# Antibody substitutions against a DprA winged helix domain

An arginine on a β-strand marked the binding site on the target, a DprA winged helix domain-containing protein from Halogranum. In the starting model it formed a salt bridge with an antibody Fv. All structures, and every gain, loss or lack of change described here, were computed estimates rather than measurements.

Target sequence: MRNSRTPLSASAEEALDLLRPEIEATSTGLSRSTAESRLADREFTADDAAAVLTELLQKGYLYEVDGLLRLP

Starting Fv: VH: QVQLQESGPGLVKPSETLSLTCAVSGYSISGNPPWGWIRQPPGKGLEWIGSIVNGEFTYYNPSLKSRVTISVDTSKNQFSLKLSSVTAADTAVYYCAGEIGSVPGLSNWGQGTLVTVSS VL: QSVLTQPPSVSAAPGQKVTISCSGSSSNIGRRGVSWYQQLPGTAPKKLIYDNSKRLSGIPDRFSGSKSGTSATLGITGLQTGDEADYYCGTKDRSLGDVFGGGTKLEIK

Numbering runs sequentially along each chain; antibody residues are marked VH or VL. That arginine, target R70, paired with VH E99, which also hydrogen-bonded to target Y63. Each mutant was built from the current lead, initially this Fv, and compared with it.

## Mutant 1

VL R31I/R32E altered CDR-L1. VL R31 had only grazed target E24, while VL R32 lay against it and hydrogen-bonded to the target L71 backbone. The pair was predicted to be very harmful and was dropped. VL E32 lost that bond and put a negative charge beside target E24, suggesting repulsion, although the isoleucine was never tested separately.

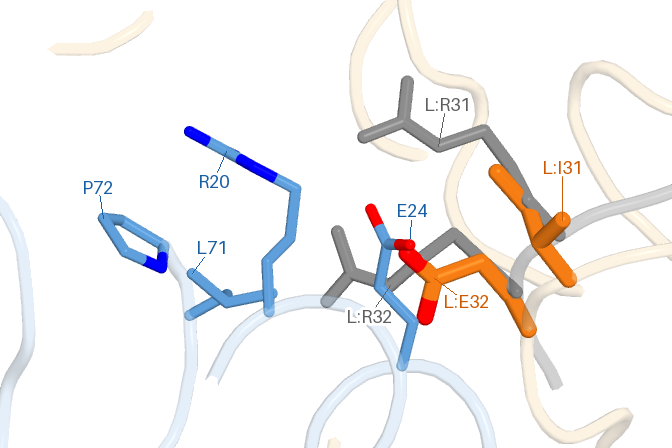
VL R31I/R32E near target E24 and L71, with old side chains gray, new ones orange and target residues blue. Here and below, any dashes link polar atoms that lie close in one sampled model; the discussion ignores those that don't recur across predictions.

## Mutant 2

VH P104F and VL K92R came together. The CDR-H3 proline had rested against target S27 and T28, and the CDR-L3 lysine against target P72. Predicted to be helpful, this mutant became the current lead. VH F104 contacted target S27 and R70, while VL R92 hydrogen-bonded to target Y63 and the L71 backbone. The broad ring and arginine's extra hydrogen-bond donors may both have contributed.

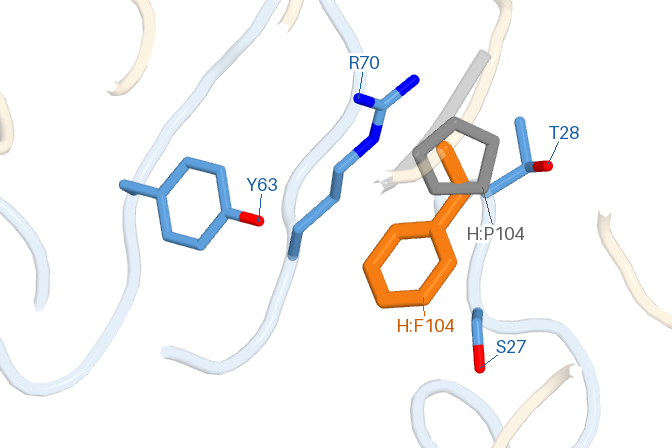
VH P104F with target S27, T28, Y63 and R70.

## Mutant 3

VH P34E/S102G replaced a CDR-H1 proline lying against target Y63 and a serine whose backbone bonded to target R70. The combination was predicted to be very harmful and was discarded. VH G102 kept the backbone bond, but VH E34 scarcely reached target Y63, and VL R92 lost its bond to that tyrosine. A carboxylate may have been a poor substitute for a nonpolar ring there.

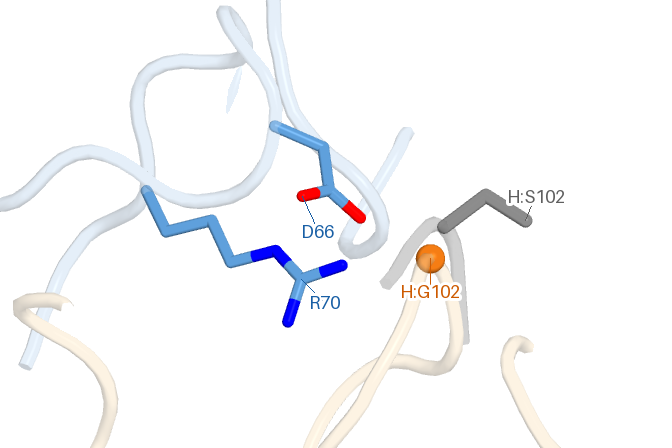
VH S102G with target D66 and R70.

## Mutant 4

In VH Y59Q/G101N, the original CDR-H2 tyrosine had contacted target M1, R2 and P72 and bonded to the G60 backbone; the glycine's backbone had bonded to target R70. These substitutions were predicted to be harmful, so the lead stood. Both new residues made only marginal contact, and either loss could have been responsible.

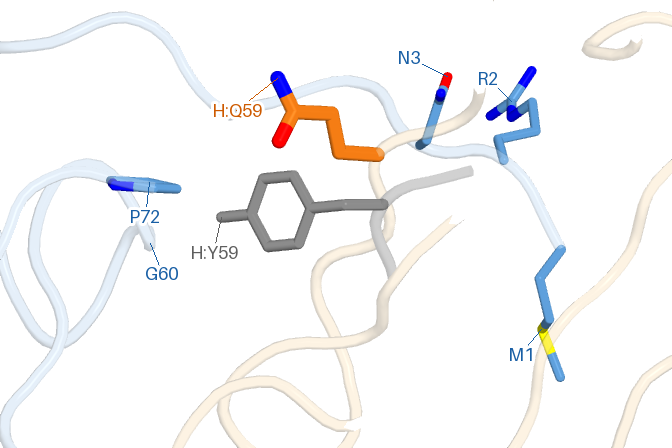
VH Y59Q with target M1, R2, G60 and P72.

## Mutant 5

VH F104Y added a hydroxyl to the ring touching target S27 and R70. This was predicted to be very harmful and was not kept. The tyrosine gained contact with target T28 and a bond to the L71 backbone, but VH V103 lost its backbone bond to target R70, and VH Y59 left target M1 and R2. Accommodating the hydroxyl may have shifted the Fv, though the contacts hardly explained so large a penalty.

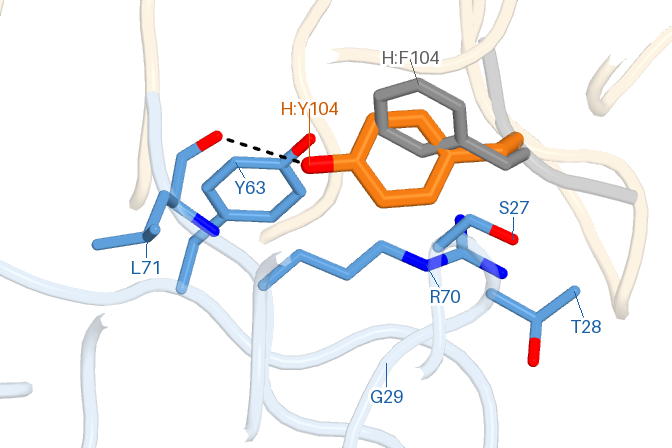
VH F104Y with target S27, T28, R70 and L71.

## Mutant 6

VH Y60N changed a CDR-H2 residue that shared a backbone-to-backbone hydrogen bond with target M1. It was predicted to be harmless, with no gain, and the lead was retained. The asparagine only brushed target M1 and N3, suggesting that this bond to the N-terminus mattered little.

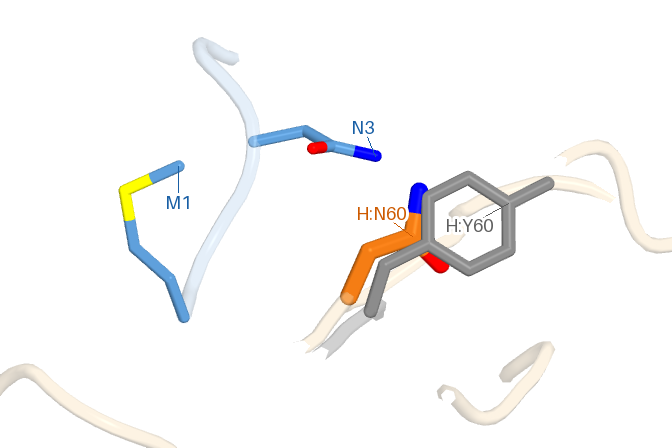
VH Y60N with target M1 and N3.

## Mutant 7

VH Y59F/G105L removed the hydroxyl from the tyrosine bonded to target G60 and enlarged a glycine that skimmed target R70. The pair was predicted to be harmless but did not displace the lead. VH F59 lost the hydrogen bond yet contacted target R2, R5 and P72, while VH L105 made no stable contact. The ring at VH 59 thus seemed more important than its hydroxyl.

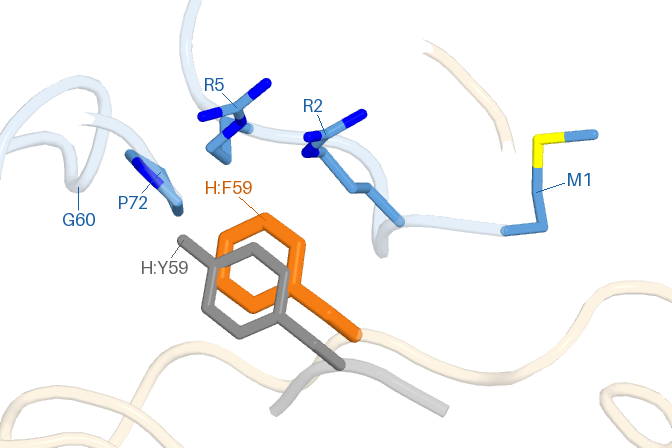
VH Y59F with target R2, R5, G60 and P72.

## Mutant 8

VH V53I/V103G changed two valines, one in CDR-H2 against target Y63 and one in CDR-H3 with its backbone bonded to target R70. The result was predicted to be helpful, and both were carried forward. Each position kept its contact. VH F104 gained a backbone bond and VL D51 a hydrogen bond to target S27, while VH G101 and S102 released target R70. Glycine may have let the loop resettle, though isoleucine's extra bulk could also have helped.

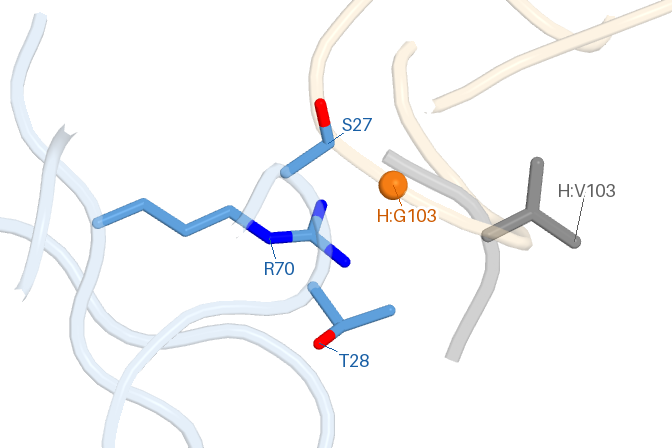
VH V103G with target S27, T28 and R70.

## Mutant 9

VH I100F replaced a CDR-H3 residue that had only a glancing contact with target D66. It was predicted to be helpful and joined the lead. The backbone of VH F100 now bonded to target R70, and VL R94 no longer sat near the like-charged target R20. The ring made no clear target contact, so it may have acted by shaping the loop.

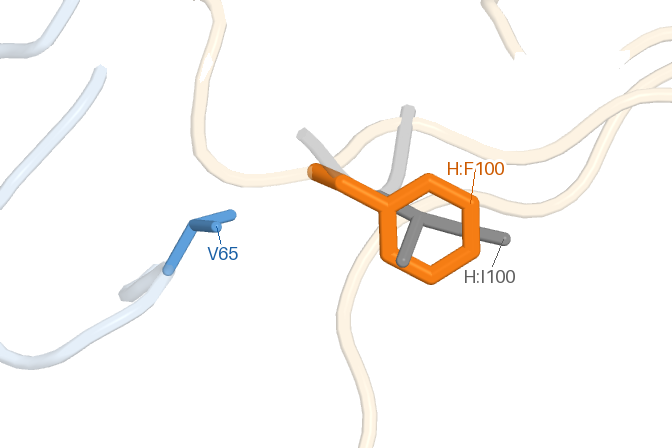
VH I100F with target V65.

## Mutant 10

VH P33I/E56W changed a CDR-H1 proline touching target V65 and a CDR-H2 glutamate with no consistent contact. Together they were predicted to be harmless, leaving the lead unchanged. Isoleucine preserved the nonpolar contact and tryptophan only grazed target Q58, so the added bulk apparently found little extra surface.

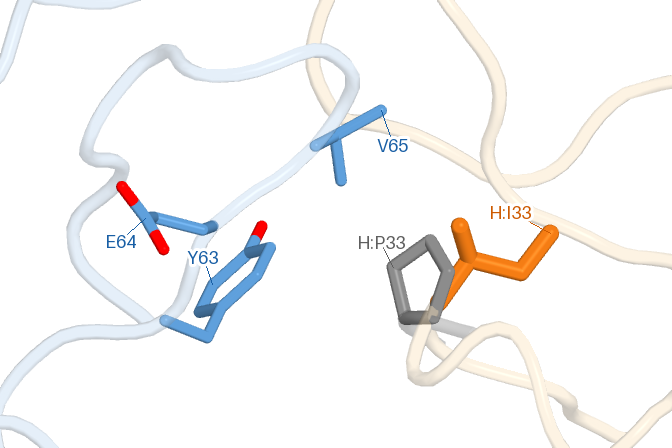
VH P33I with target Y63, E64 and V65.

## Mutant 11

VH Y59G and VL R92L replaced two residues bordering target P72. The tyrosine had also bonded to target G60, and the arginine to target Y63 and L71. This mutant was predicted to be very harmful and was set aside. Glycine lost steady contact, and leucine, whose side chain cannot hydrogen-bond, made only faint contact with target L71 and P72. Both losses plausibly counted.

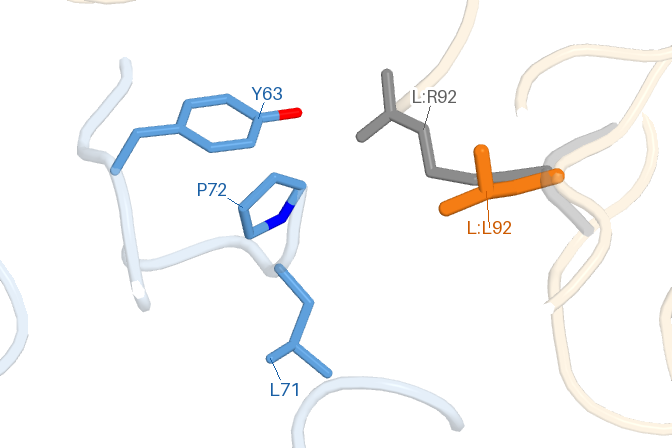
VL R92L with target Y63, L71 and P72.

## Mutant 12

VH F104V was combined with VL R32F. The phenylalanine had lain against target S27, and the arginine had formed a salt bridge with target E24 and a bond to the L71 backbone. Predicted to be very harmful, the pair was rejected. VH V104 still engaged target S27, but VL F32 touched target E24 without either polar interaction, and VL D51 lost its bonds to target S27. The missing arginine was a likely, though not isolated, cause.

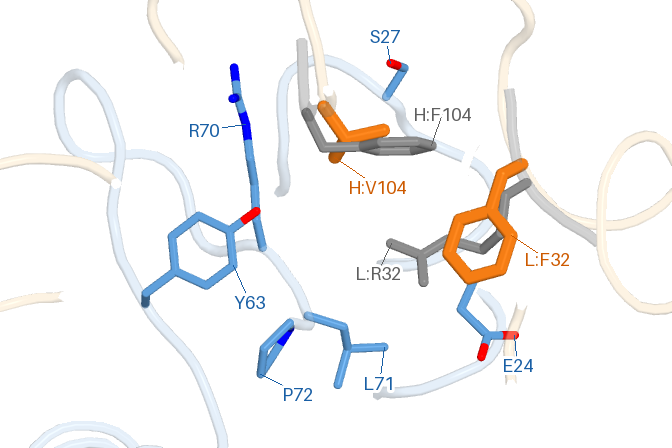
VH F104V and VL R32F with target E24, S27, R70 and L71.

## Mutant 13

VH G103D put an acid where the glycine backbone bonded to target R70. The substitution was predicted to be very harmful, and glycine stayed. Aspartate kept that bond and touched target S27 but formed no salt bridge. VH G101 replaced F100 in bonding to target R70, suggesting a rearranged loop.

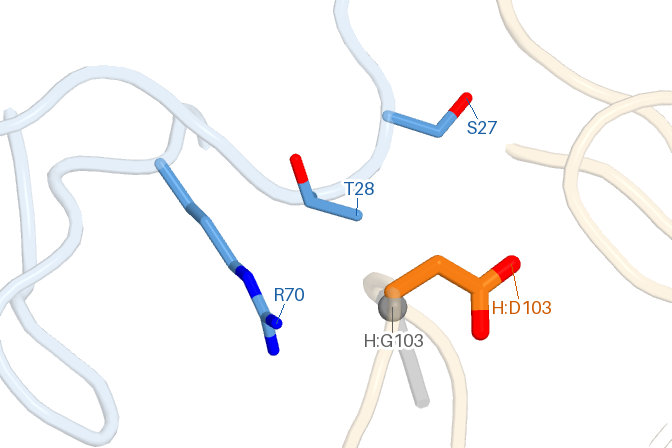
VH G103D with target S27, T28 and R70.

## Mutant 14

VH G103V restored the original valine at the same backbone contact with target R70. The reversion was predicted to be harmful and was not adopted. That contact survived, but the backbone bonds from VH F100 to target R70 and from VH F104 to target S27 disappeared. This isolated a benefit of glycine, at least alongside VH F100.

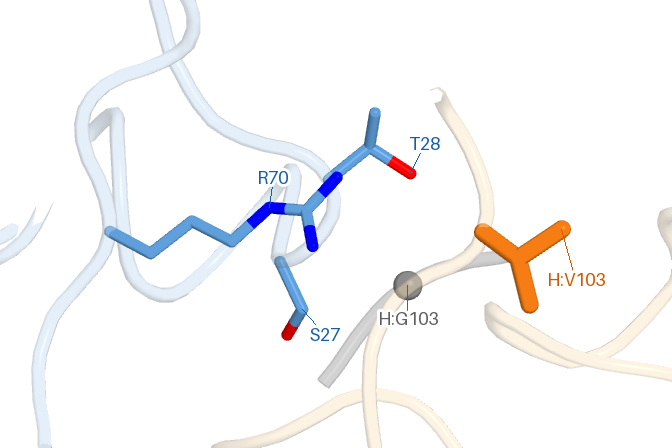
VH G103V with target S27, T28 and R70.

## Mutant 15

VH G103L placed a longer nonpolar side chain on that glycine bonded to target R70. It was predicted to be very harmful, and the lead remained. Leucine kept its own backbone bond but cost the same neighboring ones as valine. Since acidic and nonpolar replacements all fared worse, the loop probably needed glycine's small size or backbone freedom.

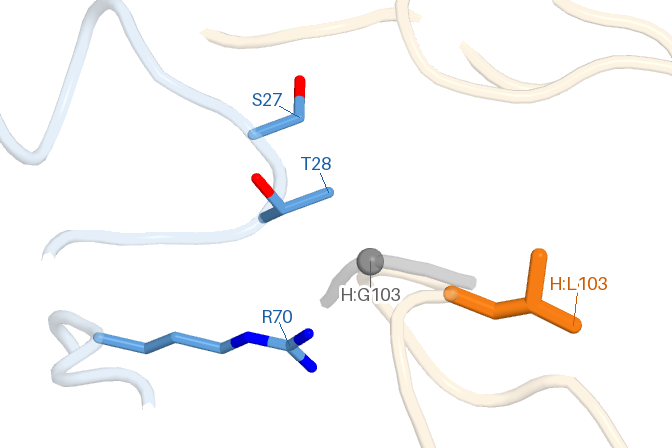
VH G103L with target S27, T28 and R70.

## The final design and the target's preferences

Mutant 9 was the best overall, carrying VH V53I/I100F/V103G/P104F and VL K92R. It was predicted to be far better than the starting Fv, with a confidently modelled interface.

Final Fv: VH: QVQLQESGPGLVKPSETLSLTCAVSGYSISGNPPWGWIRQPPGKGLEWIGSIINGEFTYYNPSLKSRVTISVDTSKNQFSLKLSSVTAADTAVYYCAGEFGSGFGLSNWGQGTLVTVSS VL: QSVLTQPPSVSAAPGQKVTISCSGSSSNIGRRGVSWYQQLPGTAPKKLIYDNSKRLSGIPDRFSGSKSGTSATLGITGLQTGDEADYYCGTRDRSLGDVFGGGTKLEIK

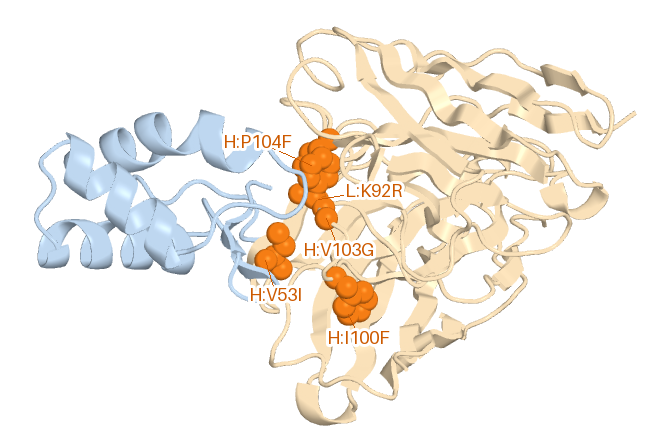
The final complex, with the target pale blue, the Fv pale orange and side chains that differ from the start as orange spheres.

The predictions favored a CDR-H3 whose backbone engaged target R70 and S27, with phenylalanine at VH 100 and 104 and glycine at VH 103. They also favored arginine at VL 32 and 92, facing target E24 and Y63 respectively and both reaching the L71 backbone. Nonpolar VH 34 and 53 against target Y63, and an aromatic VH 59 against target P72, completed the pattern. VH E99 and VL D51 supplied polar contacts but were never varied, while VH 33, 56, 60 and 105 tolerated the changes tried.

The clearest things to avoid were a side chain at VH 103 and tyrosine at VH 104. Paired substitutions also argued, less directly, against an acid at VH 34 or VL 32, losing either VL arginine at 32 or 92, and removing the ring at VH 59.